# Fitting a minibinder to arginine decarboxylase

How does a small protein cover a greasy patch bordered by charges? This largely helical site on arginine decarboxylase from Enterobacteriaceae sets methionine, leucine, isoleucine and alanine beside arginine, lysine and glutamate. A binder must bury the first group without stranding the second.

Target sequence: MIESLIHSGEPLGLEAGSKAELMAVLAHAGMTRSVIVCNGYKDREYIRLALIGEKMGHKVYLVIEKMSEIAIVLDEAERLNVVPRLGVRARLASQGSG

Starting binder: PDWKYEFVEILVKHSDDPKEAKFMEESGNEFVDALDEGKDPDELEKILEKRKKEAKKKGYNSPPVILLLPFLTFLLLEAIKKYKKKKKKNHN

Computed backbone of the complex, before any changes:
């Protein structure tokens, strides 16, 4: 079973798997507060872009895939004066025919 | 610090069209310069509307260009909030 990222009481959740996708997602969201989940390889620019999205009023979750990402997130969050939202991608329970 | 200019630079670097890159650099810097110089919200809004019309007229519609506009709108709204707080403080 694949679980939707739809979020009750807020705009539809969006997902980005790259820095380019995050730009498109933020462009699409505009000024409409959205929930955005950031996956994939995250260099400093990707993290900075995500945190500026947070600063703009979106709820931007940075899914941590490497411990090295945490240090960059904390550094950039301090520079931007925002509280970062960290997450991990939980494996969804699947139902097999057995 | 210069996080506003840094964001504009990210958008410029990720544009594949030199015309859009130049437009974003000029538009973003004009707005942020005016903001840092303390221009009032009415002047900032005029800059933003001028640049929105220019992007539409020239057909600039890549994701970095489309993202620049809500970013500048966010900065305008923050400037309006600061302006309103300043007026309330002066009345008290």
């Amino acid at each position: 079973m694949i679980e939707s990222l739809i979020h009750s009481g807020e705009p539809l959740g969006l997902e980005a798997g790259s820095k380019a996708e995050l730009m498109a997602v933020l462009a699409h969201a505009g000024m409409t507060r959205s929930v955005i989940v950031c996956n994939g390889y995250k260099d400093r620019e990707y993290i900075r872009l995500a945190l500026i999205g947070e600063k703009m009023g979106h709820k931007v979750y940075l899914v941590i895939e490497k411990m090295s990402e945490i240090a960059i997130v904390l550094d950039e969050a301090e520079r931007l004066n925002v509280v970062p939202r960290l997450g991990v991608r939980a494996r969804l329970a699947s139902q097999g025919s057995g | 610090p210069d996080w506003k200019y840094e964001f504009v630079e990210i958008l410029v670097k990720h544009s594949d069209d030199p015309k859009e890159a130049k437009f974003m650099e000029e538009s973003g810097n004009e707005f942020v310069d005016a903001l840092d110089e303390g221009k009032d919200p009415d002047e900032l809004e005029k800059i933003l509307e001028k640049r929105k019309k220019e992007a539409k007229k020239k057909g600039y519609n890549s994701p970095p260009v489309i993202l620049l506009l809500p970013f500048l709108t966010f900065l305008l709204l923050e400037a309006i909030k600061k302006y309103k707080k300043k007026k309330k403080k002066n009345h008290n």

All structures and binding effects here come from computation, and none has been measured. The binder faces the site with helices 1 and 4. Each design changes binder residues in the parent sequence, the best so far, and is judged against it.

## Design 1

Pro63 rests on target Ala24, Leu67 covers target Met23, Leu26 and Ala27, and Leu77 grazes target Met31. Would we regret ordering tyrosine in place of Pro63, arginine in place of Leu67 and alanine in place of Leu77?

Result: Probably; predicted binding worsens. Tyr63 hydrogen-bonds to the target backbone at Ala20 and Ala24, but Arg67 keeps only Ala27. Putting charge on a nonpolar patch may outweigh the new bonds.

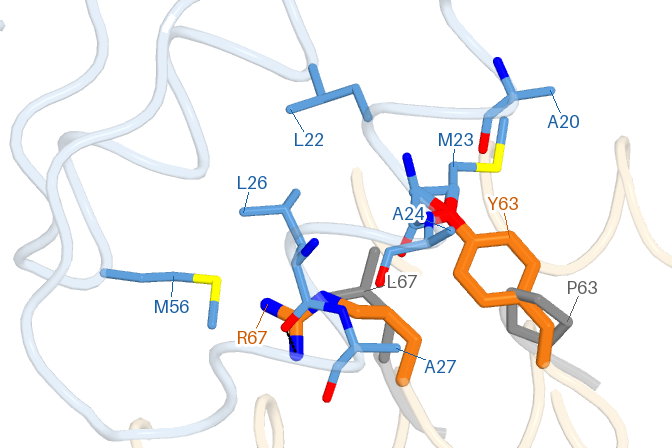
Arg67 and Tyr63 near target Ala20, Met23, Ala24 and Ala27, with old side chains gray, new ones orange and target residues blue. Each close-up shows one of several predicted models, with close polar atoms joined by dashes; the description keeps to bonds found in a majority of the models.

## Design 2

Phe7 contacts target Leu49 and Ile52, Ile66 meets target Ala27, and Phe74 spans target Met31, Lys55 and Met56. What affinity change is expected with leucine in place of both phenylalanines and valine in place of Ile66?

Result: A large predicted decrease. Val66 keeps its partner, but the leucines lose target Leu49 and Lys55, suggesting that the rings' reach matters.

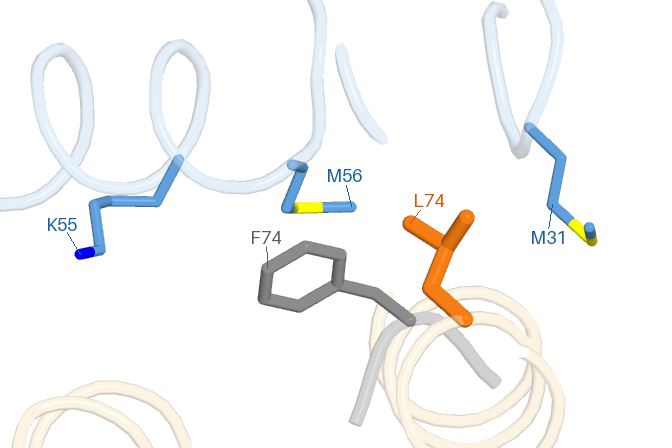
Leucine in place of Phe74, beside target Met31, Lys55 and Met56.

## Design 3

His14 lies against target Lys19 and Met23, while Phe7 and Phe71 together cover target Leu49, Ile52 and Met56. What happens with asparagine in place of Phe7, phenylalanine in place of His14 and methionine in place of Phe71?

Result: Modelled binding gets far weaker. No reliable complex emerges, so blaming the lost rings at 7 and 71 remains a guess.

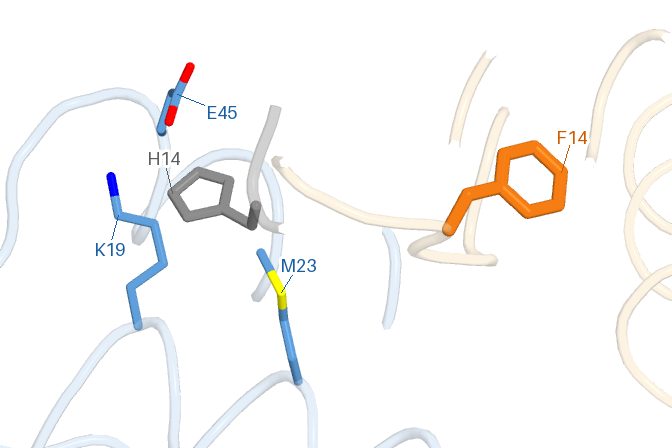
Phenylalanine in place of His14, laid onto the parent's pose near target Lys19, Met23 and Glu45.

## Design 4

Ile66 touches target Ala27; Phe71 and Phe74 cover target Met31, Ile52, Lys55 and Met56. Is binding raised, lowered or preserved by valine in place of Ile66, leucine in place of Phe71 and glutamine in place of Phe74?

Result: Lowered sharply, in the prediction. Val66 holds its contact, but Leu71 and Gln74 only skim the target, probably leaving its nonpolar surface poorly covered.

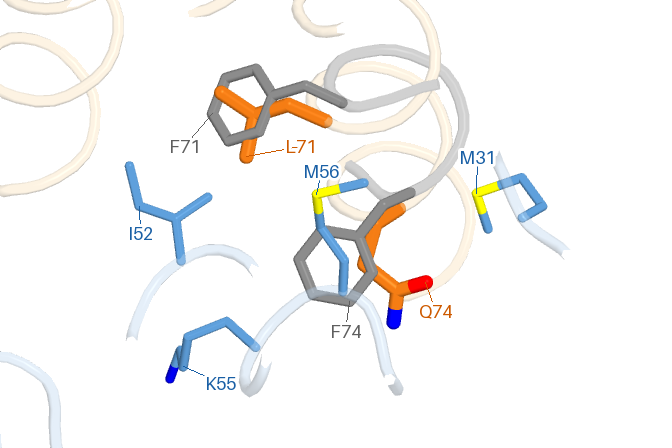
The new Gln74 and Leu71 facing target Met31, Ile52, Lys55 and Met56.

## Design 5

Glu6 forms salt bridges with target Arg48 and Arg79, Pro63 meets target Ala24, and Phe74 covers target Met31, Lys55 and Met56. Would we regret leucine in place of both Glu6 and Phe74, with phenylalanine in place of Pro63?

Result: Very likely; computed binding is far worse. Lost charge pairing may contribute, but the binder's placement is too uncertain to tell.

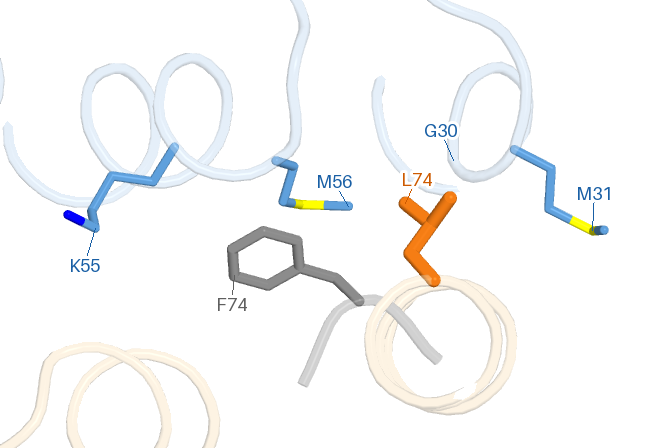
Leucine in place of Phe74, with target Gly30, Met31, Lys55 and Met56.

## Design 6

Phe7 and Phe71 flank target Ile52, and Ile66 sits on target Ala27. How should affinity respond to aspartate in place of Phe7, valine in place of Ile66 and glutamate in place of Phe71?

Result: A steep predicted drop, with no dependable binding geometry. Carboxylates are costly to strip of water, which plausibly makes them poor partners for this greasy surface.

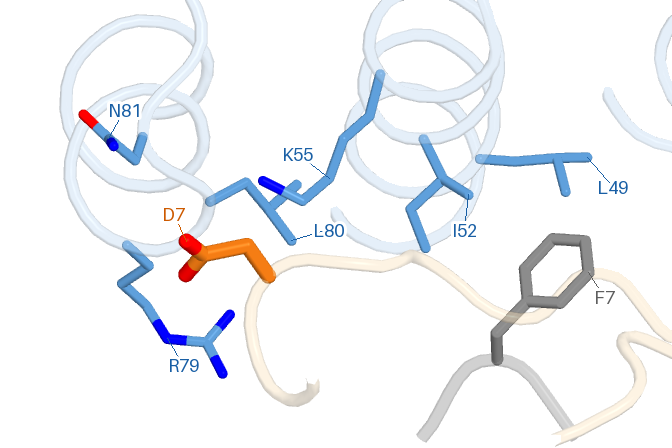
Aspartate in place of Phe7, overlaid on the parent's pose near target Leu49 and Ile52.

## Design 7

Glu6 pairs with target Arg48 and Arg79, and Pro64 brushes target Met23. What happens with glutamine in place of Glu6 and aspartate in place of Pro64?

Result: Predicted binding weakens greatly. Gln6 leans on Arg48 without either salt bridge, and Asp64 hardly reaches Met23. The missing charge at 6 is a likely cause, though neither change is tested alone.

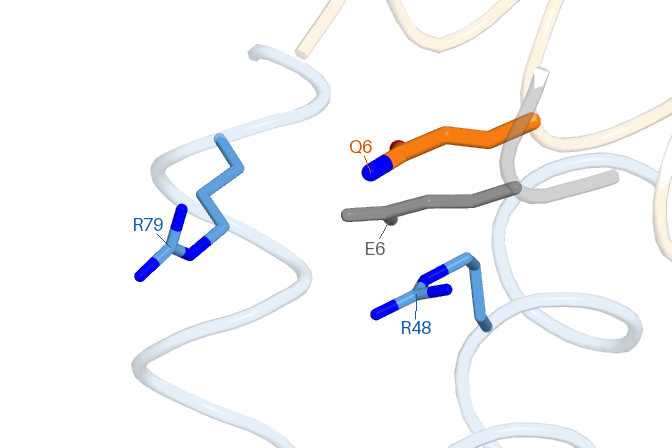
Glutamine in place of Glu6, beside target Arg48 and Arg79.

## Design 8

Ile10 contacts target Glu45 and Arg48, His14 target Lys19 and Met23, and Phe74 target Met31, Lys55 and Met56. Does binding rise, fall or hold with leucine in place of Ile10, tyrosine in place of His14 and isoleucine in place of Phe74?

Result: It falls a long way in the model. Leu10 trades Arg48 for target Leu49, and Tyr14 hydrogen-bonds to Lys19. That apparently cannot offset Ile74 losing Lys55 and binder Leu67 losing Met23.

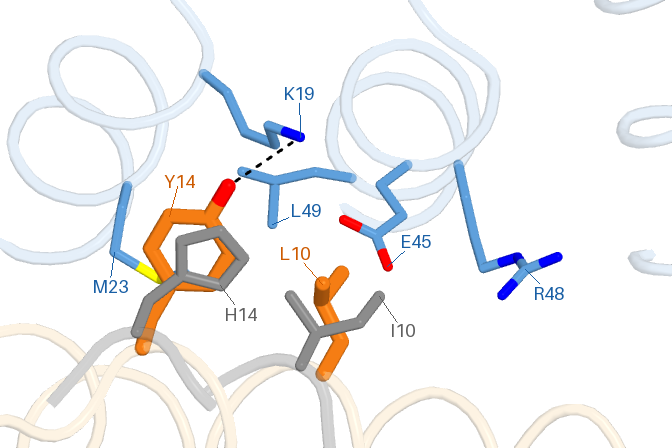
The new Tyr14 and Leu10 near target Lys19, Met23, Glu45 and Leu49.

## Design 9

His14 touches target Lys19 and Met23, Pro70 target Gly30 and Met31, and Phe74 target Met31, Lys55 and Met56. Would we regret aspartate in place of His14, asparagine in place of Pro70 and isoleucine in place of Phe74?

Result: Probably; predicted binding is much worse. The new residues keep only the methionine contacts, so thinner packing may be responsible.

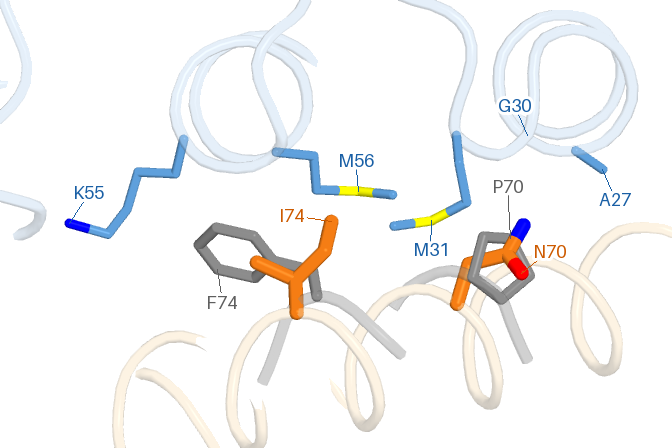
The new Ile74 and Asn70 near target Gly30, Met31, Lys55 and Met56.

## Design 10

Trp3 spreads over target Ile52, Lys55 and Leu80, and His14 over target Lys19 and Met23. What affinity change do we expect from leucine in place of Trp3 and tyrosine in place of His14?

Result: A large computed decrease. Leucine may be too small to replace the indole, but there is no trustworthy pose to check.

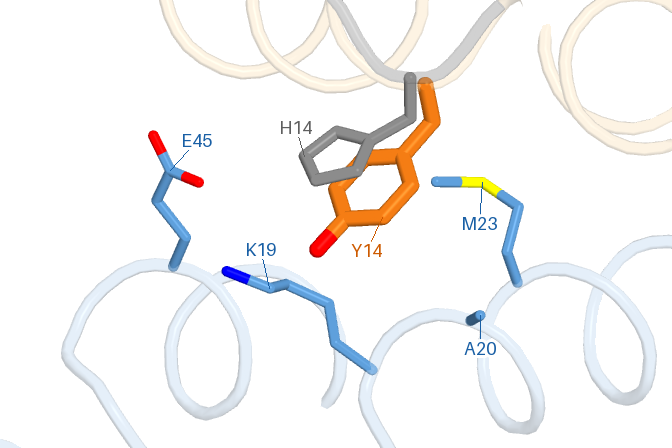
Tyrosine in place of His14, with target Lys19, Ala20, Met23 and Glu45.

## Design 11

The binder's own Met24, in helix 2, and Glu45, in helix 3, make no lasting contact with the target. What happens with isoleucine in place of Met24 and lysine in place of Glu45?

Result: Predicted binding improves, and this becomes the parent sequence. Neither new residue engages the target, and Phe74 loses target Met31, so the contacts do not explain the gain.

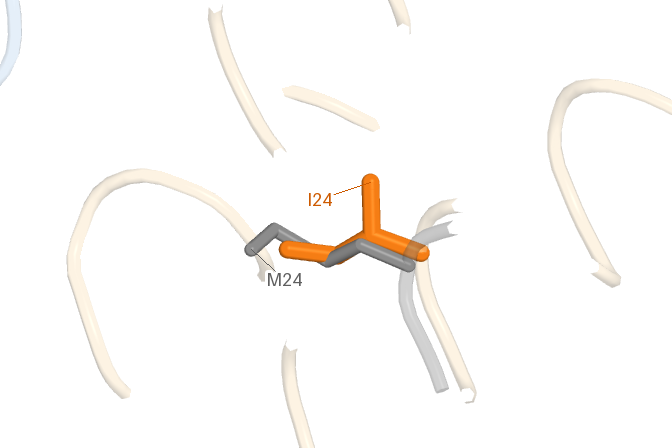
Isoleucine in place of binder Met24, with no target residue near enough to draw.

## Design 12

Ile66 touches target Ala27, and Leu67 now rests on target Leu26 and Ala27. Is binding raised, lowered or preserved by phenylalanine in place of Ile66 and tyrosine in place of Leu67?

Result: Lowered, by prediction. Tyr67 reaches target Met23, Ala24 and Ala27, but Phe66 finds no stable partner and Pro70 leaves target Gly30 and Met31. The rings may be too bulky for close seating.

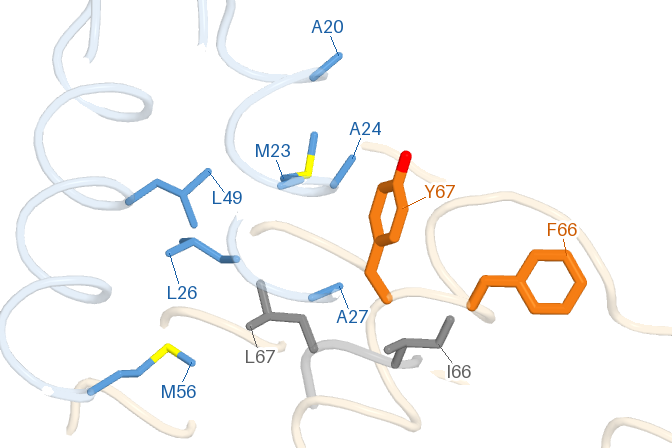
The new Tyr67 and Phe66 near target Met23, Ala24, Leu26 and Ala27.

## Design 13

Ile10 meets target Glu45 and Arg48, Ile66 target Ala27, and Pro70 target Gly30 and Met31. Would we regret methionine in place of Ile10, leucine in place of Ile66 and asparagine in place of Pro70?

Result: No, predicted binding improves, and all three enter the parent sequence. Met10 adds target Leu49, Leu66 keeps Ala27, and Asn70 touches Gly30 while hydrogen-bonding to the target backbone at Leu26 and Ala27. Those bonds may help, but Asn70 lacks them in design 9, so its value probably depends on its neighbors.

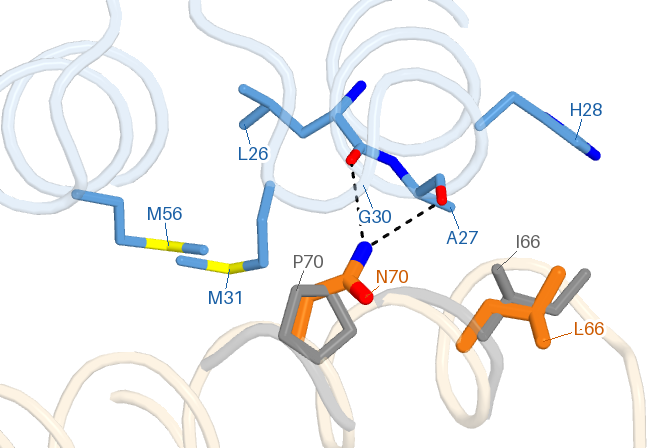
The new Asn70 and Leu66 near target Leu26, Ala27 and Gly30.

## Design 14

Glu6 bridges target Arg48 and Arg79, Pro64 now presses on target Met23, and Leu66 on target Ala27. How should affinity respond to tyrosine in place of Glu6, leucine in place of Pro64 and asparagine in place of Leu66?

Result: A large modelled decrease. Leu64 retains Met23, but Tyr6 merely rests against Arg48 and Asn66 disengages. Losing both charge pairing and nonpolar contact is the likely cost.

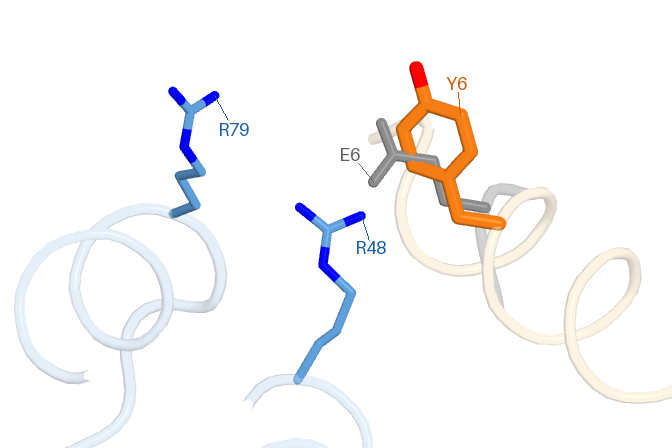
Tyrosine in place of Glu6, beside target Arg48 and Arg79.

## Design 15

Pro63 now contacts target Met23 and Ala24, and Phe74 target Lys55 and Met56. What happens with tyrosine in place of Pro63 and leucine in place of Phe74?

Result: Computed binding gets far weaker. Tyr63 trades Met23 for target Ala27, Leu74 loses Lys55, and Asn70 drops its bond to target Leu26, suggesting that helix 4 sits less snugly.

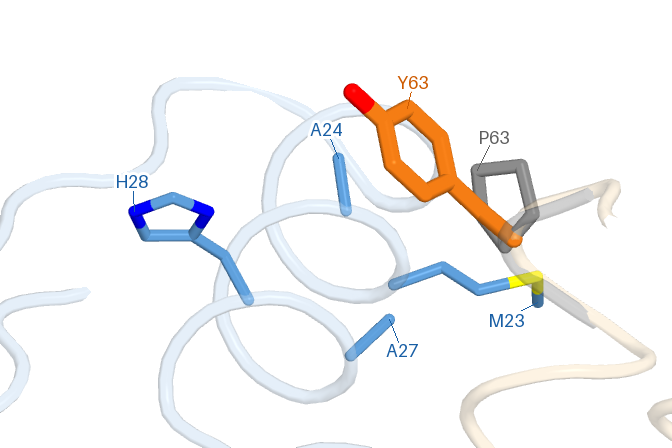
Tyrosine in place of Pro63, near target Met23, Ala24, Ala27 and His28.

## Design 16

Glu6 pairs with target Arg48 and Arg79, while Phe71 and Phe74 cover target Ile52, Lys55 and Met56. Does binding rise, fall or hold with aspartate in place of Glu6, valine in place of Phe71 and alanine in place of Phe74?

Result: It is predicted to fall. Asp6 loses both salt bridges, Val71 keeps only Met56, and Ala74 touches target Met31 and Met56. The shorter side chains probably lack reach, though the contacts do not explain why subtler changes elsewhere fare worse.

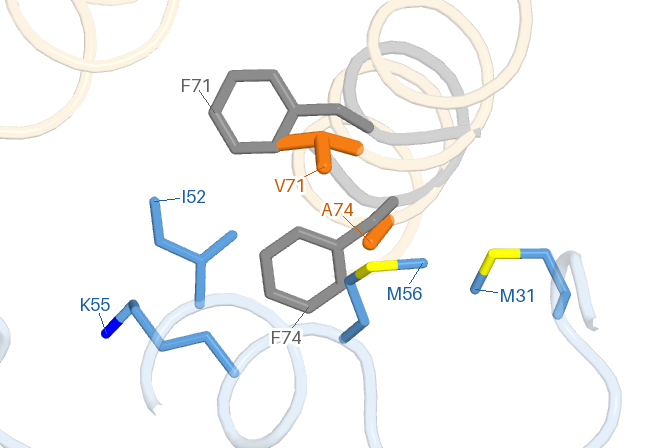
The new Ala74 and Val71 facing target Met31, Ile52, Lys55 and Met56.

## Design 17

Phe7 lies on target Leu49 and Ile52, and Phe74 on target Lys55 and Met56. Would we regret tyrosine in place of Phe7 and isoleucine in place of Phe74?

Result: Very likely; predicted binding is far worse. Tyr7 keeps both partners, but Ile74 loses Lys55, and binder Met10, Leu11 and Asn70 also shed contacts, hinting at a wider loosening.

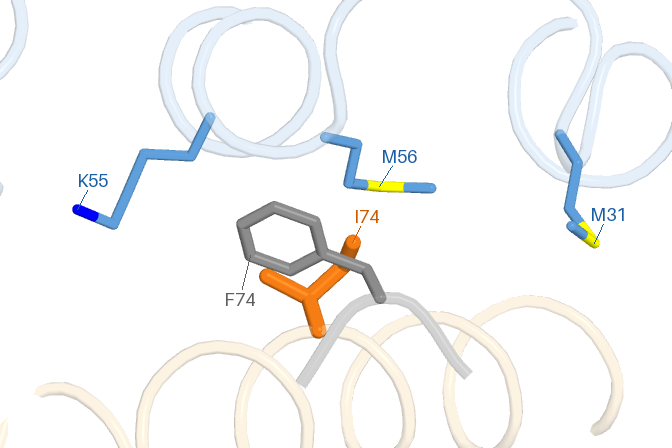
Isoleucine in place of Phe74, beside target Met31, Lys55 and Met56.

## What does this target want?

Design 13 is the best, predicted to bind far better than the start, with a confidently modelled interface. It carries Met10, Ile24, Lys45, Leu66 and Asn70.

Final sequence: PDWKYEFVEMLVKHSDDPKEAKFIEESGNEFVDALDEGKDPDELKKILEKRKKEAKKKGYNSPPVLLLLNFLTFLLLEAIKKYKKKKKKNHN

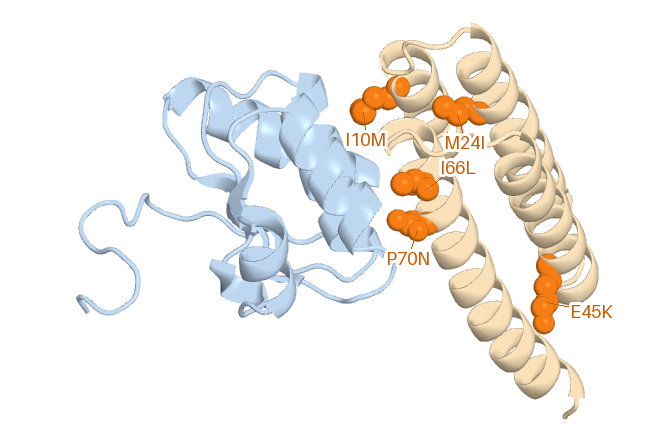
The final complex, with the target pale blue, the binder pale orange and changed side chains as orange spheres.

On helix 1, the predictions favor aromatic Trp3 and Phe7 over the target's Leu49, Ile52, Lys55 and Leu80, and Glu6 with the charge and length to reach target Arg48 and Arg79. Flexible Met10 extends to target Leu49, while His14 covers target Lys19 and Met23.

On helix 4, they favor compact prolines at 63 and 64, leucines at 66 and 67 around target Ala27, an Asn70 that bonds to the target backbone, and phenylalanines at 71 and 74 around target Met56. Every design replacing Phe74 fares worse, although changes always come in groups, so each single preference is an inference.

The predictions argue against shrinking the aromatic residues, removing the salt bridges, placing charge on the nonpolar patch or crowding target Ala24 and Ala27 with large rings.